# Mutating a minibinder against an AraC effector-binding domain

The starting design is a 65-residue, three-helix minibinder that lays its second helix across an AraC effector-binding domain-containing protein, with the other helices touching on either side. All structures and changes in binding described here are predictions, not measurements.

Target sequence: MFTKCEIKDKPAQPIMSIRMRTAVQELPNVLGKAFGDVAMAIGQQGQQPGGPPFVAYYNMDMQDLDIEVGFPVAKKLQAKGDVKPGEIPAGKVATTVYTGPYGDGMKEAYEALSKLVEEKGLAPTGVVYEIYFNSPMDTPPEKLQTQIVFPLKG

Starting design: MFFNISEEELEEIVDFFEENEDEFAENGQRDEALIALALVLKAVGKRNSPAYRRLRRLYRRLRRR

Folding the sequences together gives this model.
């Protein structure tokens, strides 16, 4: 189940994140550590995450994924080791909120977003954000909520 | 996010996650493994192939653990 796909303008969002290259096989080893390292870097500067964690996918090469793992923050912070300050750029996006388990139902949400972008004659940048509103550690799969964001050109 | 992953690449990915399924489930990596498998499911698209059916079964099995 996913919300009606929408085209919106979003403001720039300061973040703290780690940018990395990885094979899909290594994601189980690297994601948890990366989220933990970013959260710790934010906390060591006396701050808290300003919202839910995200992963950005800059490509879909399963053997050389280019990803960014992080949290939004209320203000720009300082770099701490591999954790860097950055920004989700302002601009036009196509977006929806998917409710359900990761995987098959999410694919339909991705297809619907792609179809909307095509129907509107717009062009995606090729980057995809997934924003995880809740955690599988304490949320049943059918209640997981993930926002999917396609940044658009122009 | 619609990329053509070859059957050979898909088989290699599925082999890896099947081989390590118990490790991921038992060592607190289940959710990260599910995110990874979900990414493959989104990228590969629906197809009528043995590797795709293995991927779906593996994903469902790991989700229940």
């Amino acid at each position: 189940m996913f919300t009606k796909c929408e085209i919106k303008d979003k403001p720039a969002q300061p973040i703290m994140s780690i940018r990395m290259r990885t094979a899909v096989q290594e994601l189980p080893n690297v994601l948890g550590k990366a989220f933990g390292d970013v959260a710790m870097a934010i906390g060591q500067q006396g701050q808290q995450p300003g919202g839910p964690p995200f992963v950005a996918y800059y490509n879909m090469d399963m053997q050389d994924l280019d990803i960014e793992v992080g949290f939004p923050v209320a203000k720009k912070l300082q770099a701490k080791g591999d954790v860097k300050p950055g920004e989700i750029p302002a601009g036009k996006v196509a977006t929806t909120v998917y409710t359900g388990p990761y995987g098959d139902g999410m694919k339909e949400a991705y297809e619907a977003l792609s179809k909307l972008v095509e129907e509107k004659g717009l062009a995606p940048t090729g980057v995809v954000y997934e924003i995880y509103f809740n955690s599988p550690m304490d949320t049943p799969p059918e209640k997981l909520q993930t926002q999917i964001v396609f940044p658009l050109k122009g | 996010m619609f990329f053509n992953i070859s059957e050979e690449e898909l088989e290699e990915i599925v082999d890896f996650f099947e081989e390590n399924e118990d490790e991921f489930a038992e060592n607190g990596q289940r959710d990260e493994a599910l995110i990874a498998l979900a990414l493959v499911l989104k990228a590969v698209g629906k197809r009528n192939s043995p590797a795709y059916r293995r991927l779906r079964r593996l994903y469902r099995r790991l989700r229940r653990r």

At the center, binder Ile35, Ala36 and Leu39 meet a hydrophobic surface that includes target Leu27, Leu31, Tyr57, Met60 and Tyr102. Helix 1 covers target Val24, Gln25 and Pro28, while Arg56 in binder helix 3 forms a salt bridge with target Asp104. Below, residues belong to the binder unless assigned to the target.

## Round 1: F2L and F17N

With F2L and F17N, predicted affinity decreases sharply, and the starting design remains the current lead. The variant cannot be placed reliably. Phe2 has no lasting contact, whereas Phe17 covers target Val24, Gln25 and Pro28, so exchanging that ring for a small amide is the likelier cause.

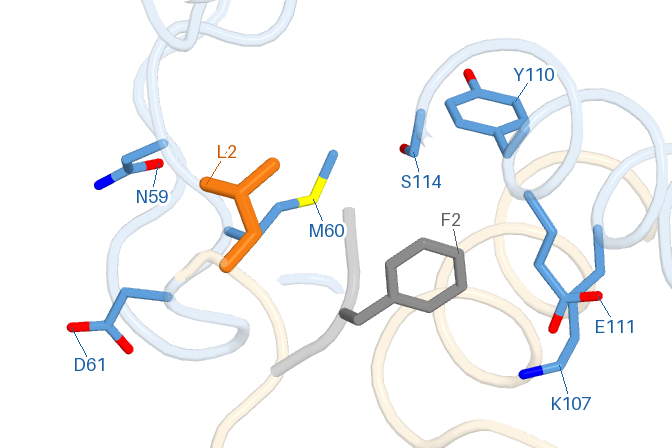
F2L laid onto the earlier pose, with the old side chain gray, the new one orange, and target residues including Met60 and Tyr110 blue. Here and below, any dashes link polar atoms that lie close in one sampled model; some don't hold up in repeat predictions, and the text doesn't count them.

## Round 2: I13Q and F24V

The modelled interface deteriorates badly with I13Q and F24V, and both are dropped. In the lead, Ile13 rests against target Val24 and Met62, and Phe24 against target Pro28. The variant has no convincing placement, plausibly because both hydrophobic supports are weakened.

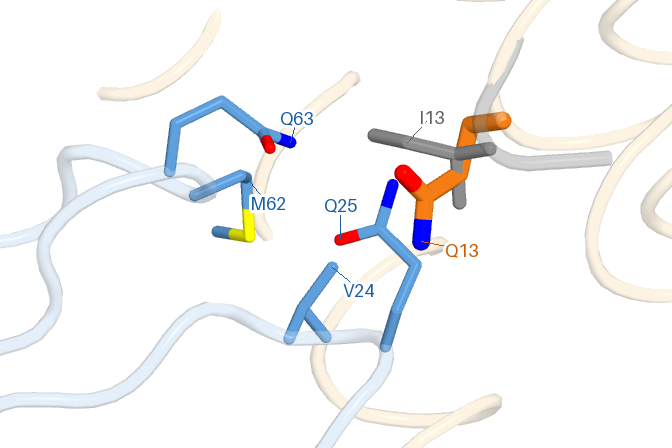
I13Q laid onto the earlier pose, near target Val24 and Met62.

## Round 3: F2T and Q29K

F2T and Q29K increase predicted affinity and are carried forward. Position 2 still makes no persistent contact. Lys29 keeps the glutamine's packing against target Pro28 and hydrogen bond to target Asn29, but loses the bond to the proline's backbone. These contacts do not explain the gain.

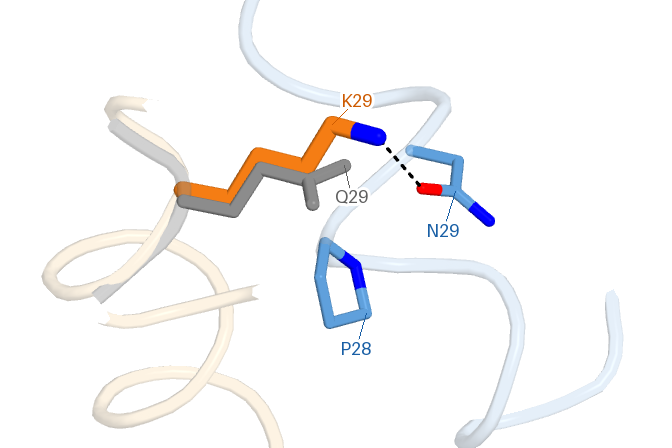
Q29K beside target Pro28 and Asn29.

## Round 4: F16Y

F16Y leaves predicted affinity about the same and is not kept. Either ring lies against target Gln25, and the added hydroxyl finds no new partner.

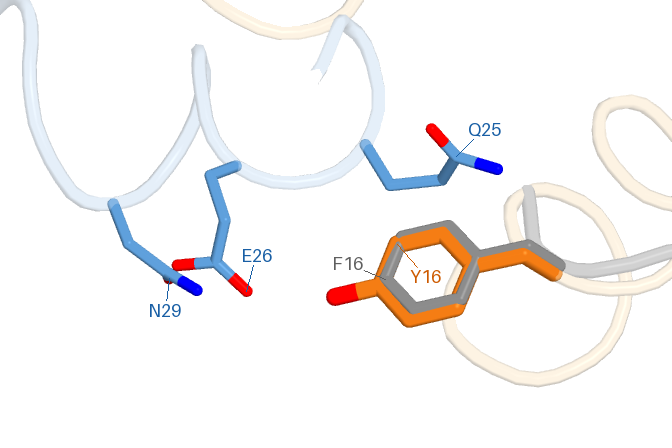
F16Y near target Gln25, Glu26 and Asn29.

## Round 5: F24Y and R63K

Predicted affinity decreases with F24Y and R63K, so the current lead stands. Tyr24 still meets target Pro28, and Lys63 still meets target Pro141. Both mutations are conservative, and the contacts offer no reason for the loss.

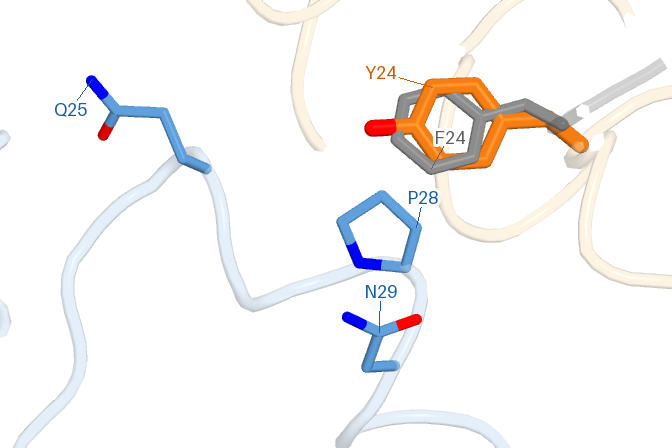
F24Y near target Gln25, Pro28 and Asn29.

## Round 6: Y52H and R56K

Together, Y52H and R56K make little difference to predicted affinity, and neither is retained. His52 loses the tyrosine's glancing contact with target Asp104, and Lys56 only grazes that aspartate. The Arg56 salt bridge may be dispensable, or offset by new contacts such as a backbone hydrogen bond between Gly45 and target Lys107.

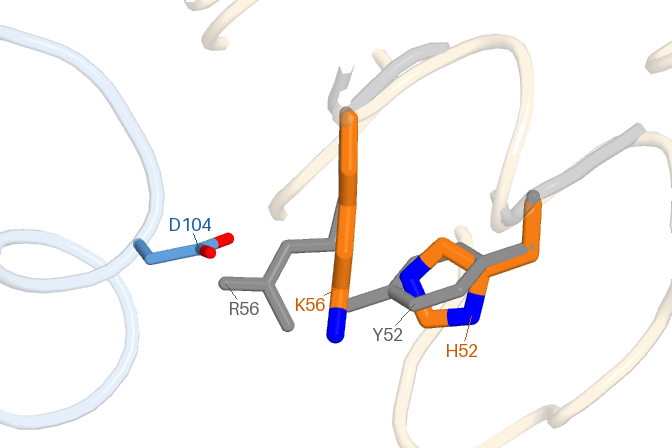
R56K and Y52H around target Asp104.

## Round 7: V40A and L41K

After V40A and L41K, predicted affinity holds roughly level, leaving the lead unchanged. Lys41 forms a salt bridge with target Asp104, which leucine only brushes, but Ala40 gives up the valine's packing against target Val24. Gain and loss may cancel.

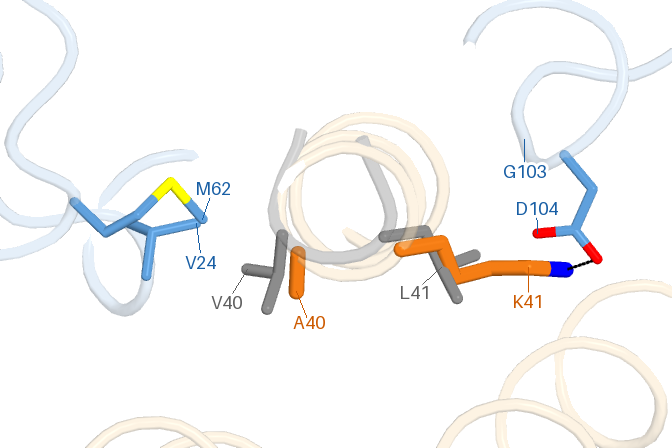
L41K and V40A with target Val24, Met62, Gly103 and Asp104.

## Round 8: M1F

M1F has no appreciable effect on predicted affinity and is set aside. The ring keeps the methionine's contacts with target Met60 and Val128 and adds target Gly126, while Glu9 loses its hydrogen bond to target Gln63.

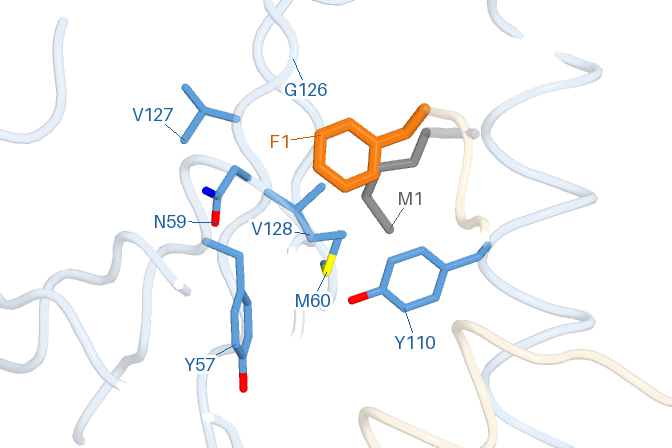
M1F near target Met60, Gly126 and Val128.

## Round 9: E32G

With E32G the modelled interface improves, giving a new lead. Glu32 lies against target Pro28 and Leu31, nonpolar company for a carboxylate. Glycine hardly touches them, and Leu34 now settles against target Tyr102 and Pro136. Removing the charged side chain probably lets helix 2 seat better, despite glycine's usual cost to helix stability.

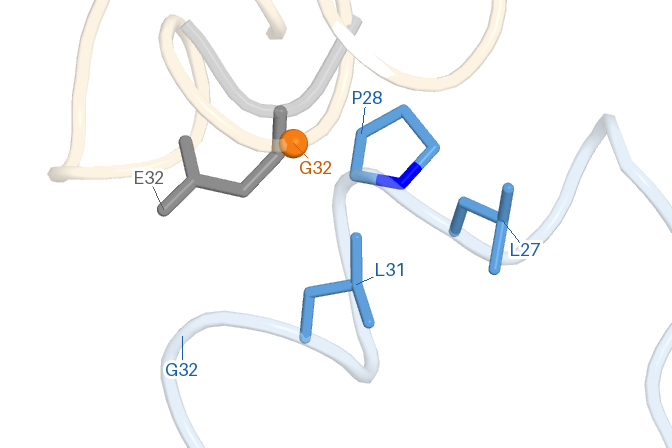
E32G facing target Leu27, Pro28 and Leu31.

## Round 10: K29Y and R30V

K29Y and R30V bring a large decrease in predicted affinity and are discarded. Tyr29 touches target Asn29 but lacks the lysine's hydrogen bond to it and packing against target Pro28. Val30 cannot replace the arginine's hydrogen bond to the backbone of target Pro136, and Leu34 also leaves that proline. Either missing polar anchor could matter.

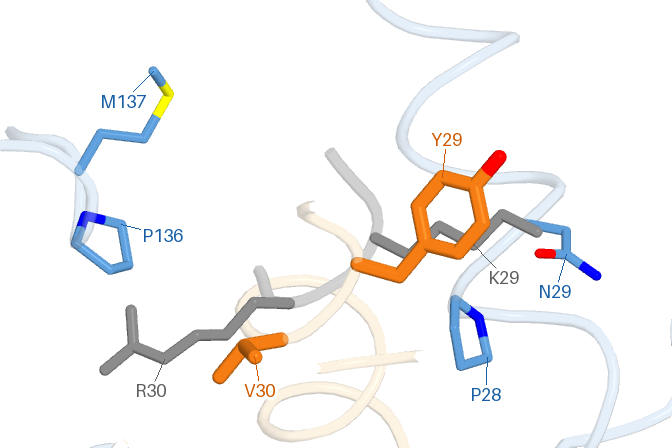
K29Y and R30V with target Pro28, Asn29 and Pro136.

## Round 11: I13R and A38L

Under I13R and A38L, the modelled interface deteriorates severely, and the lead stays. No reliable pose emerges. Arginine puts charge where Ile13 meets target Val24, while leucine adds bulk where Ala38 meets target Tyr102. Both polar replacements of Ile13 accompany large losses, though neither is tested alone.

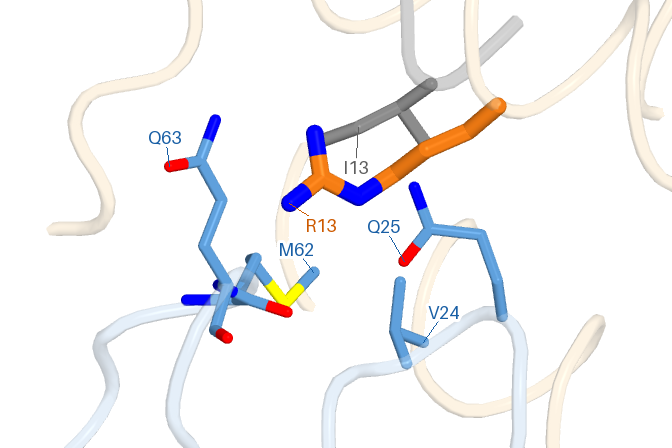
I13R near target Val24 and Met62.

## Round 12: A33K

A33K decreases predicted affinity and is not adopted. Lysine touches target Pro28 as alanine does, but contacts shift elsewhere: the binder's N-terminus gains packing, while Ile5, Phe17 and Leu39 lose target Met62, Val24 and Met60, respectively. The longer side chain seems to nudge the binder out of its seat.

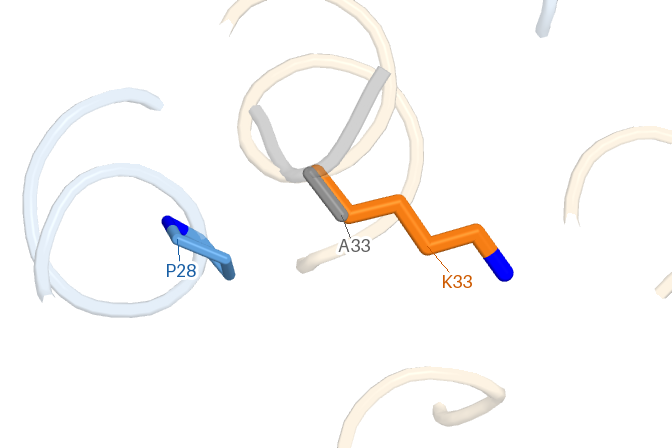
A33K beside target Pro28.

## Round 13: K29H and A33I

Combining K29H with A33I decreases predicted affinity steeply, so neither goes forward. His29 preserves the hydrogen bond to target Asn29, and both positions still touch target Pro28. However, Ile5 and Phe17 lose the same contacts as with A33K, and Arg30 releases target Pro136. Crowding at position 33 is again plausible, although histidine may contribute.

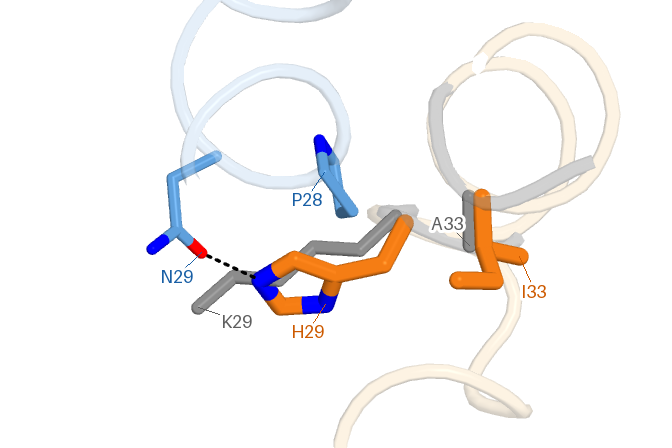
K29H and A33I beside target Pro28 and Asn29.

## Round 14: L34V

On making L34V, the modelled interface deteriorates markedly, and leucine is retained. Valine reaches target Tyr102 but no longer target Pro136. Ile35 also loses target Tyr132, Lys42 loses packing against target Lys107, and the Arg56 salt bridge breaks. Leucine's reach apparently helps position this whole side.

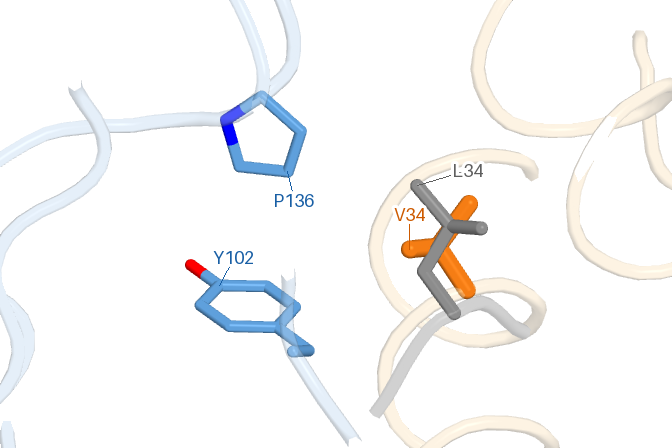
L34V with target Tyr102 and Pro136.

## Round 15: A38G and K42M

Predicted affinity increases with A38G and K42M, and both join the current lead. Gly38 only skims target Tyr102, where alanine packs. Met42 forfeits the lysine's salt bridge to target Glu130, but keeps target Met106, Lys107 and Tyr110 and adds target Gly103. A neutral chain may suit this partly hydrophobic site beside a target lysine, though the two mutations' effects cannot be separated.

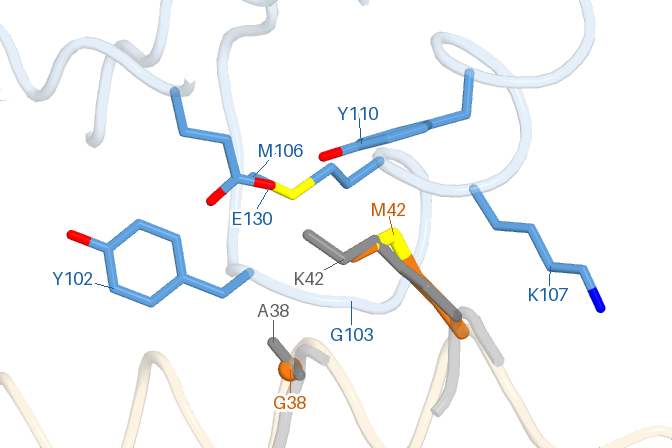
K42M and A38G among target Tyr102, Met106, Lys107, Tyr110 and Glu130.

## Round 16: V44A and Y59T

V44A and Y59T improve the modelled interface and are kept. Ala44 loses the valine's faint contact with target Lys107. Thr59 gives up the tyrosine's packing against target Pro101 and Tyr102, along with its hydrogen bond to the latter's backbone. Arg63 now bonds to that backbone, perhaps because the ring has made way, but this only partly explains the gain.

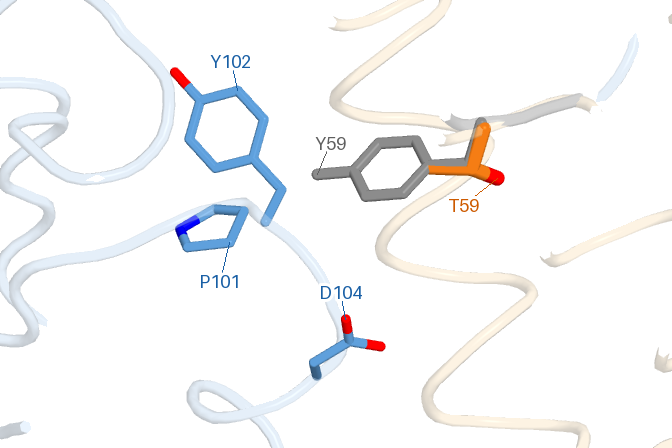
Y59T near target Pro101, Tyr102 and Asp104.

## The resulting design

The best design carries F2T, Q29K, E32G, A38G, K42M, V44A and Y59T. Its interface is confidently modelled, and its predicted affinity is far above that of the start.

Final sequence: MTFNISEEELEEIVDFFEENEDEFAENGKRDGALIALGLVLMAAGKRNSPAYRRLRRLTRRLRRR

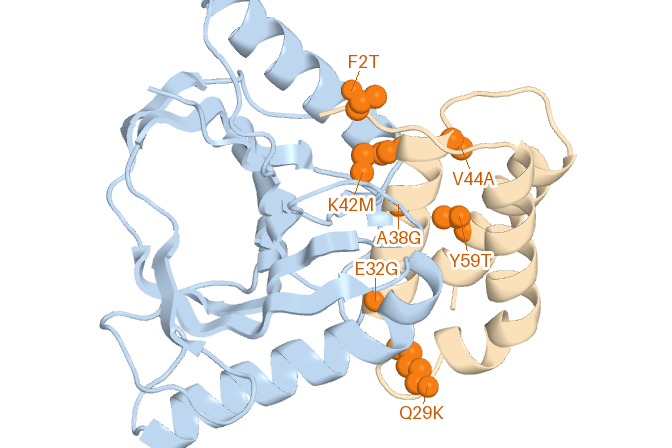
The final complex, with the target pale blue, the binder pale orange and the mutated side chains as orange spheres.

## What this target wants from a binder

The predictions favor a closely seated hydrophobic helix. Leu34 spans target Tyr102 and Pro136, Ile35 and Leu39 cover the central surface, and Met42 lies against target Met106 and Tyr110. Among these, small residues fare best: glycine at 32, alanine at 33 and, less certainly, glycine at 38.

Around that core, the models favor hydrophobic Ile13, Phe17 and Phe24 over target Val24 and Pro28. They also favor long hydrogen-bond donors, with Lys29 reaching target Asn29, and Arg30 and Arg63 reaching the target backbone. The evidence for these positions comes from paired mutations.

The changes to avoid, by prediction, are glutamate at 32, bulk at 33, shortening Leu34 and probably polar residues at 13 or 17. Extra contacts alone do not ensure higher predicted affinity, and several gains here come with smaller side chains.